Scientist: What surface does this nanobody cover on its target, a heme-degrading domain-containing protein from Paenibacillus? Here are the sequences.

Target: MKDDQMLLDSLLQEEEDLQFSQFTHNTAVLIGMKIVEKALKDNSPMVISIQKNGQQLFYSKLDGATMDNDLWIKRKNKVVEHFNHSSYYMNVLFKTTQTTIESYFLDRKDFGVEPGAFPIIVKDVGIIGTITVSGVPGEGEDHKIITAVLKEMLQ

Starting nanobody: QVQLQESGGGLVQAGGSLRLSCAASGRTKFIKAMGWFRQAPGTEREFVAAISRSSGSTYYADSVKGRFTISIDKAKNTVYLQMNSLKPEDTAVYYCAASHHDFYENLYVYWGQGTQVTVSS

This is the structural model for those sequences.
């Protein structure tokens, strides 16, 4: 309970800290390349998708990933688009409050409330897209590989 | 991370009034709403009232509309519940709660220890 409260706070702090002054198509490609590089270094399976304003700017699929990971990309994206927070934050929030996706009259096949989708946030504009990862082994690791790269680039 | 401390409970005769206070401390940066819930013995906890820290918008359960007023002092991070025209059925432990989100009765993450309100006939 207190550990979950601390995690919720830290996930919101990440969203505040990891914002861009601008975000171009090339920004997305650079982020995607860095995330792919980290996963290749670790021999990790992974699918990554970066979308801006409905346009897919980066998509890559490493060895070990399956078509189920592609489905998870879509399902995680819909969570960020709907709730305007990372899917990790929403996962912990729903667990902490015993909330389900169905209580929002949404279908689990379309909305996967699991870590690994992060909002692209531009200062004074808001959310313009998503960075989404599926298939990295370990709890929360789909999310952490994204935020590790964002911290390197923005901090 | 966030601590909520209630005060102001007690024993009051039916028709009387009480004012509950709840001070929030700690890392309140992401708190968008604060509110009150109550629980009588043998029942489920129920929503009473909430207020948005940013807009000041208020929301009330039907059972308390017109009798209870919620307000906030943003500088002190303190929310108040003015309870007027109290009835025996208002008897409960009252809990302060806080959320990172406005407009939802079910997304409260931080909870106080509760304060007893007893309304005698």
């Amino acid at each position: 309970m207190k550990d979950d409260q601390m995690l919720l706070d830290s996930l919101l702090q990440e969203e505040e800290d990891l914002q861009f002054s601008q975000f171009t198509h090339n920004t997305a490609v650079l982020i995607g390349m860095k995330i792919v590089e980290k996963a290749l270094k670790d021999n990790s399976p992974m699918v990554i998708s970066i979308q801006k304003n409905g346009q897919q700017l980066f998509y890559s699929k490493l060895d070990g990933a399956t078509m189920d990971n592609d489905l998870w990309i879509k399902r995680k994206n819909k969570v960020v688009e709907h709730f305007n927070h990372s899917s990790y934050y929403m996962n912990v929030l729903f667990k902490t409050t015993q909330t389900t996706i169905e209580s929002y009259f949404l279908d689990r096949k379309d909305f996967g409330v699991e870590p690994g989708a992060f909002p692209i946030i531009v200062k004074d504009v808001g959310i313009i897209g998503t960075i989404t990862v599926s298939g990295v082994p370990g709890e929360g690791e789909d999310h952490k590989i994204i935020t590790a790269v964002l911290k390197e680039m923005l901090q | 991370q966030v601590q909520l401390q209630e005060s102001g409970g007690g024993l009051v005769q039916a028709g009387g009034s009480l004012r509950l206070s709840c001070a929030a401390s700690g890392r309140t940066k992401f708190i968008k709403a604060m509110g009150w819930f109550r629980q009588a013995p043998g029942t489920e906890r129920e929503f009473v009232a909430a207020i948005s820290r940013s807009s000041g918008s208020t929301y009330y359960a039907d059972s308390v509309k017109g009798r209870f007023t919620i307000s906030i002092d943003k500088a002190k991070n303190t929310v108040y519940l003015q309870m007027n025209s109290l009835k025996p059925e208002d008897t409960a432990v009252y809990y302060c709660a806080a959320s990172h989100h406005d407009f939802y009765e079910n997304l409260y993450v931080y909870w106080g220890q509760g304060t007893q309100v007893t309304v005698s006939s």

Colleague: A mostly helical one. Numbering sequentially along each chain, one stretch of the target runs from Gln5 to Glu16, and another includes Tyr89, Leu93 and Thr97. The binder's CDR1 lies against the first, and its CDR3 reaches both. Every structure and binding effect here is a computer prediction, with nothing measured.

Scientist: Call the best design so far the template. Does F30P, in CDR1, retain, exceed or fall short of its binding?

Colleague: It is predicted to fall far short. The binder's Phe30 rests against the target's Asp9, Leu12 and Gln13, and with proline no reliable complex emerges. Proline probably covers too little of that helix, and may also distort the loop.

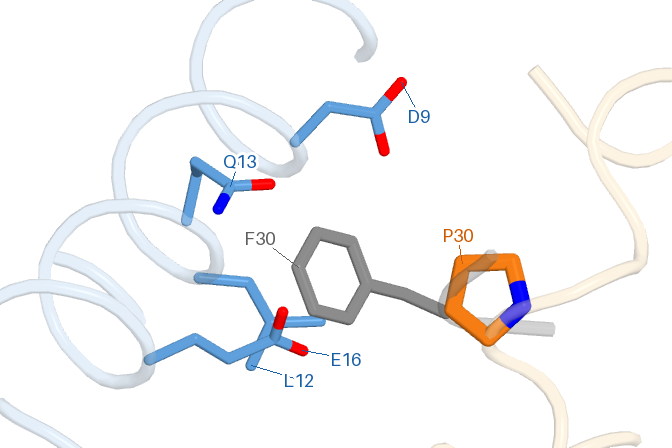
F30P beside the target's Asp9, Leu12, Gln13 and Glu16, with the old side chain gray, the new one orange and target residues blue. Dashes in these pictures mark polar contacts in a single prediction; the discussion ignores those that don't recur across predictions.

Scientist: With H101I, in CDR3, is binding tightened or loosened?

Colleague: Greatly loosened, by the look of the prediction. The binder's His101 hydrogen-bonds to the target's Tyr89 and packs against Tyr89 and Leu93. The mutant has no dependable placement, perhaps because isoleucine offers neither a flat ring nor a polar side-chain atom.

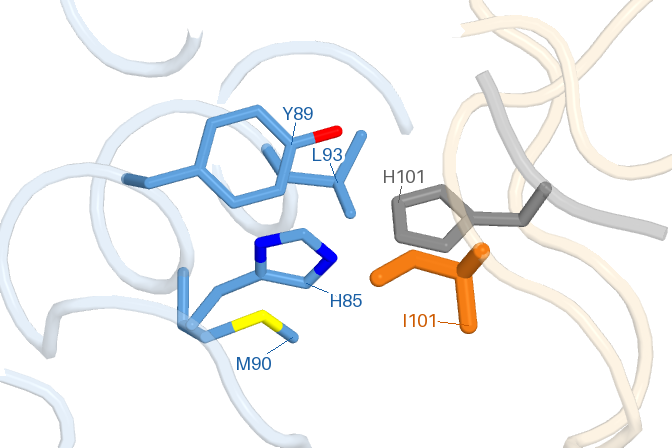
H101I with the target's His85, Tyr89, Met90 and Leu93.

Scientist: Is F30H something I'd regret ordering?

Colleague: Probably; predicted binding gets worse. Histidine still lies against the target's Leu12 and Gln13, reaches Glu16, and hydrogen-bonds to Asp9 and Glu16. Polar groups must shed water to form such bonds, so they may not repay the loss of a greasy ring over Leu12.

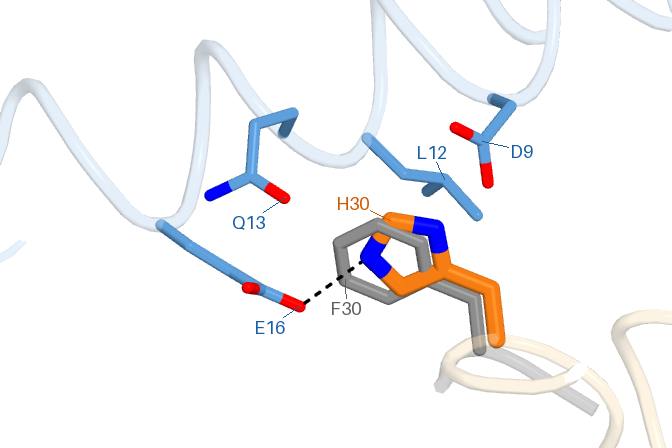
F30H with the target's Asp9, Leu12, Gln13 and Glu16.

Scientist: Will the target be bound less tightly after V109I?

Colleague: No, more tightly, the prediction says. Like valine, this CDR3 isoleucine makes a backbone hydrogen bond to the target's Gln5 and sits against Leu8 and Thr96. With the same partners, its extra carbon presumably fills the space better. This mutant becomes the template.

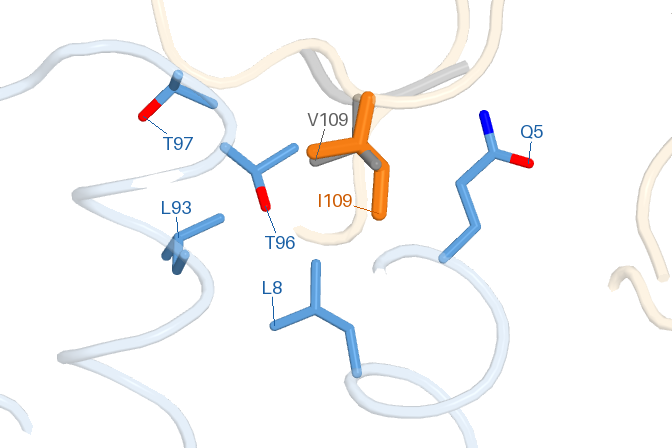
V109I with the target's Gln5, Leu8, Leu93, Thr96 and Thr97.

Scientist: How does L107Y measure up to that template?

Colleague: Its computed binding falls well short. The binder's Leu107, in CDR3, nestles against the target's Leu93 and Thr97. Tyrosine keeps Leu93, gives up Thr97, and meets the target's Phe94 and Tyr104, hydrogen-bonding to the latter. The site may suit a compact aliphatic side chain better than a long, rigid ring.

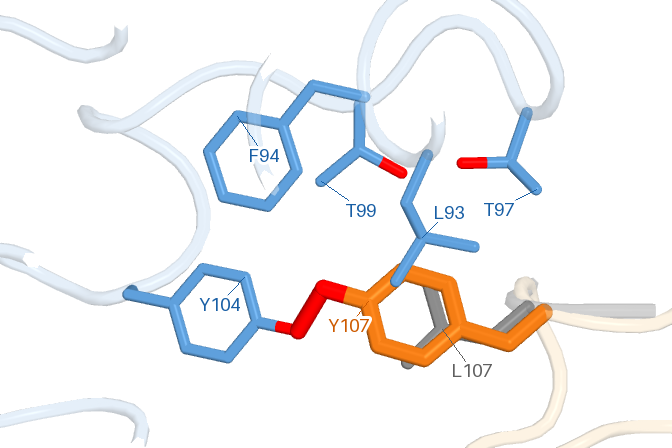
L107Y with the target's Leu93, Phe94, Thr97, Thr99 and Tyr104.

Scientist: Does F103W tighten or loosen binding?

Colleague: It tightens it, going by the model. The binder's Phe103, also in CDR3, has no lasting contact with the target, whereas tryptophan reaches the target's Phe83 and His85. The binder's His101 also gains His85 and loses Leu93. The larger ring seems to span a gap to an aromatic patch, and the template now carries V109I+F103W.

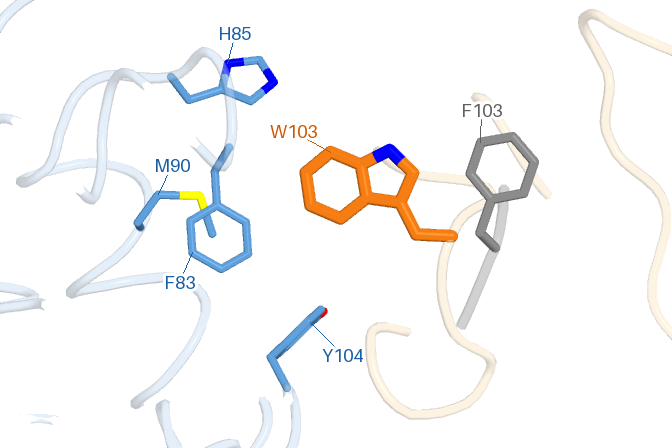
F103W with the target's Phe83, His85, Met90 and Tyr104.

Scientist: Would I regret ordering A33L?

Colleague: Probably, as binding is expected to weaken. Neither alanine nor leucine at this CDR1 position stays in touch with the target, so contacts don't explain it. The bulkier side chain might disturb the binder's own loop packing.

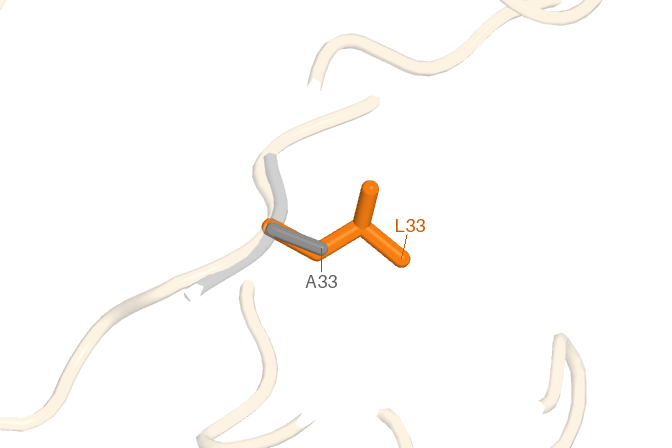
A33L, with no target residue close enough to be drawn.

Scientist: Is the target held less tightly after H101W?

Colleague: Yes, much less tightly in the prediction. Tryptophan keeps histidine's contacts with the target's His85 and Tyr89, hydrogen bond included, and adds Phe83, Met90 and Leu93. But the binder's Trp103 loses Phe83, so the big rings may compete for room. Considering isoleucine too, this position appears to want a small polar ring.

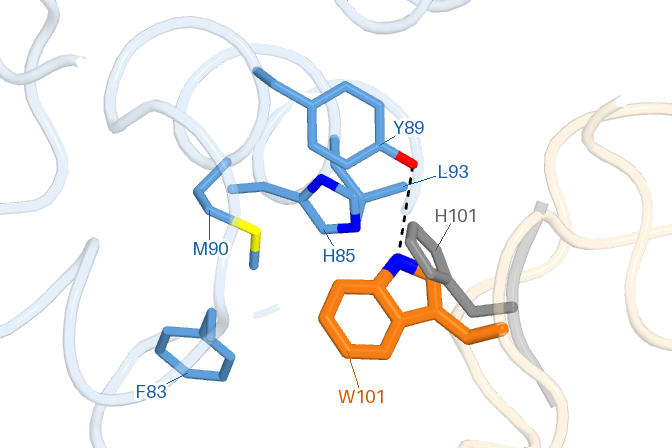
H101W with the target's Phe83, His85, Tyr89, Met90 and Leu93.

Scientist: Does Y110H match, beat or trail the template?

Colleague: It is predicted to trail by a wide margin. At this end of CDR3, histidine leans on the target's Gln5 just as tyrosine does. Elsewhere, the binder's His100 gains packing and a hydrogen bond with the target's Asp9, while the binder's Arg27 loses its hydrogen bond to Gln13. Tyrosine's larger ring may help seat the binder along this helix.

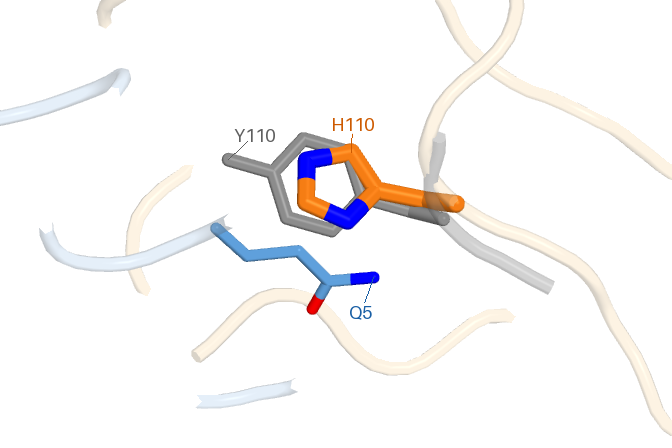
Y110H with the target's Gln5.

Scientist: And with N106Y, is binding tighter or looser?

Colleague: Looser, as modelled. The binder's Asn106, in CDR3, only grazes the target's Thr97 and Thr99, and tyrosine finds no stable partner. So little contact changes that the cause is unclear, though asparagine might favor the loop's shape.

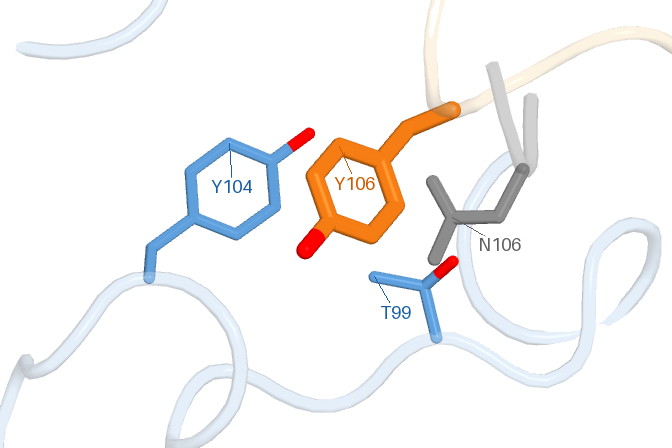
N106Y with the target's Thr99 and Tyr104.

Scientist: Is Y110N an order I'd regret?

Colleague: Probably; predicted binding gets far worse. Tyrosine lies against the target's Gln5, but with asparagine the binder finds no convincing position. Together with histidine, that suggests a smaller polar side chain cannot stand in for the broad ring.

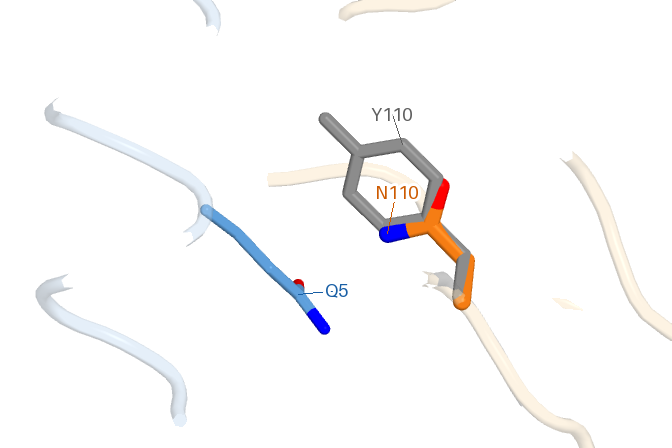
Y110N with the target's Gln5.

Scientist: Will I109Q leave the target less tightly bound?

Colleague: Yes, far less, by the calculation. Isoleucine packs against the target's Leu8 and Thr96, with its backbone bonded to Gln5, while the glutamine mutant yields no trustworthy complex. A flexible amide is likely a poor fit where branched, nonpolar side chains sit well.

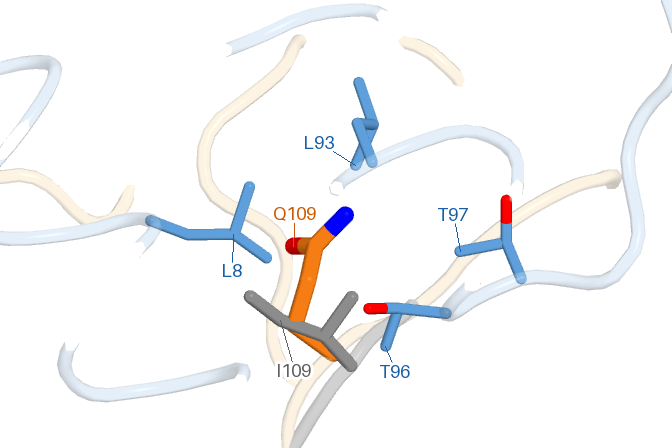
I109Q laid onto the template's pose, with the target's Leu8, Leu93, Thr96 and Thr97.

Scientist: Does F30V retain, exceed or fall short of the template's binding?

Colleague: It falls far short in the prediction. Phenylalanine spreads over the target's Asp9, Leu12 and Gln13, and with valine the binding arrangement is unresolved. Being nonpolar is apparently not enough. Histidine, the only replacement that gives a credible complex, is also the only aromatic one, so a flat ring probably matters.

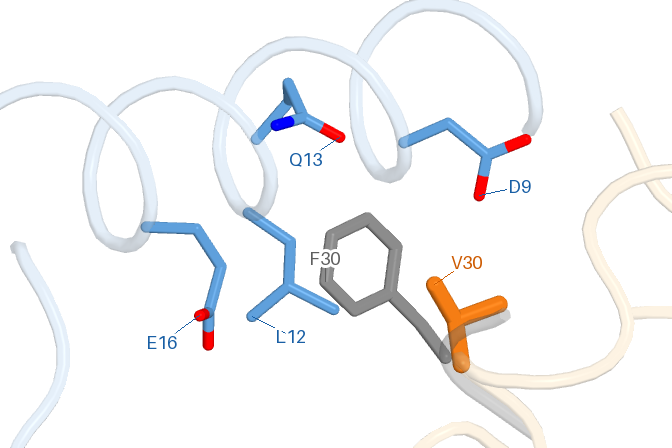
F30V with the target's Asp9, Leu12, Gln13 and Glu16.

Scientist: With Trp103 now in the template, does L107Y tighten or loosen binding?

Colleague: It loosens it sharply again, according to the model. This time tyrosine keeps both of leucine's partners, the target's Leu93 and Thr97, and adds the target's Thr99 and Tyr104, with a hydrogen bond to the latter. Meanwhile the binder's Trp103 loses Phe83. Losing Thr97 therefore cannot explain both results; excess bulk could.

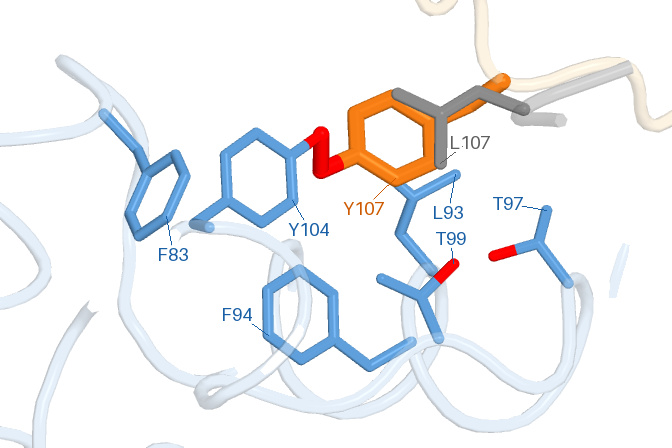
L107Y with the target's Phe83, Leu93, Phe94, Thr97, Thr99 and Tyr104.

Scientist: Would I regret E105G?

Colleague: No, it is predicted to improve binding, and it joins the template. Neither glutamate nor glycine at this CDR3 position holds a contact with the target, so the reason is uncertain. Glycine may let the loop bend more comfortably, or removing a negative charge may help near an acidic target surface.

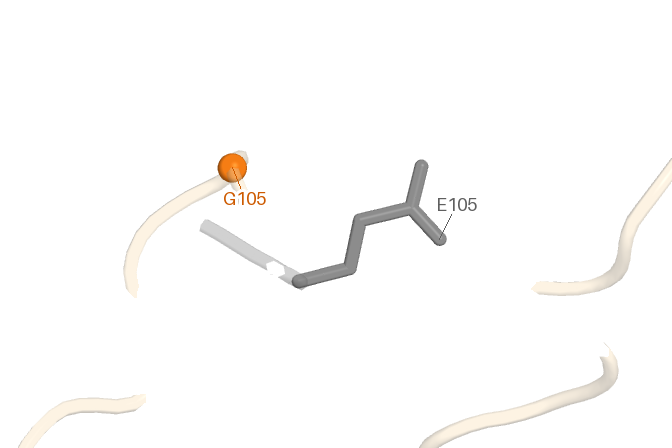
E105G, with no target residue near enough to be drawn.

Scientist: Which design comes out best overall?

Colleague: V109I+F103W+E105G, predicted to bind far better than the starting nanobody, with a confidently modelled interface.

Final nanobody: QVQLQESGGGLVQAGGSLRLSCAASGRTKFIKAMGWFRQAPGTEREFVAAISRSSGSTYYADSVKGRFTISIDKAKNTVYLQMNSLKPEDTAVYYCAASHHDWYGNLYIYWGQGTQVTVSS

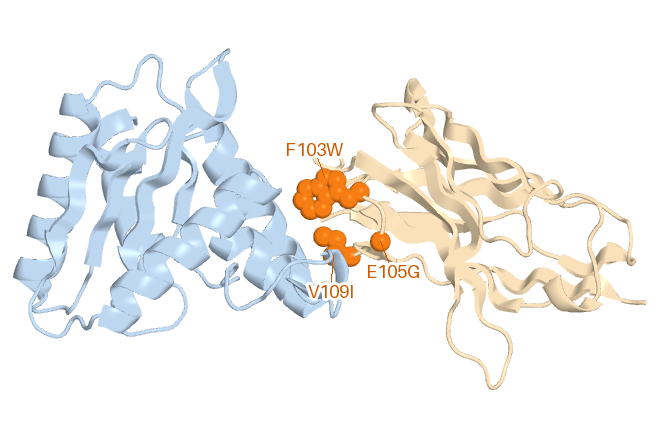
The whole final complex, with the target pale blue, the binder pale orange and the side chains that differ from the start as orange spheres.

Scientist: So what does this target want from a binder?

Colleague: In CDR1, the predictions favor a large nonpolar ring, Phe30, over the target's Leu12. Beside it, the binder's Arg27 and Lys29 form salt bridges to the target's Asp9 and Glu16, though no mutation probes them, or the binder's His100, which touches Leu8, Leu12 and Tyr89.

In CDR3, they favor a small polar ring, His101, bonded to the target's Tyr89, and a broad one, Trp103, against the target's Phe83, His85 and Met90. Branched aliphatic side chains suit position 107, leucine against the target's Leu93 and Thr97, and position 109, isoleucine against Leu8 and Thr96. The binder's Tyr110 is preferred over the target's Gln5, and glycine over glutamate at 105.

They disfavor smaller or more polar replacements at binder positions 30 and 110, an amide at 109, isoleucine at 101, and added bulk at 33, 101, 106 and 107. Extra contacts alone are no guide, since several mutants gain hydrogen bonds or packing partners and still lose predicted binding.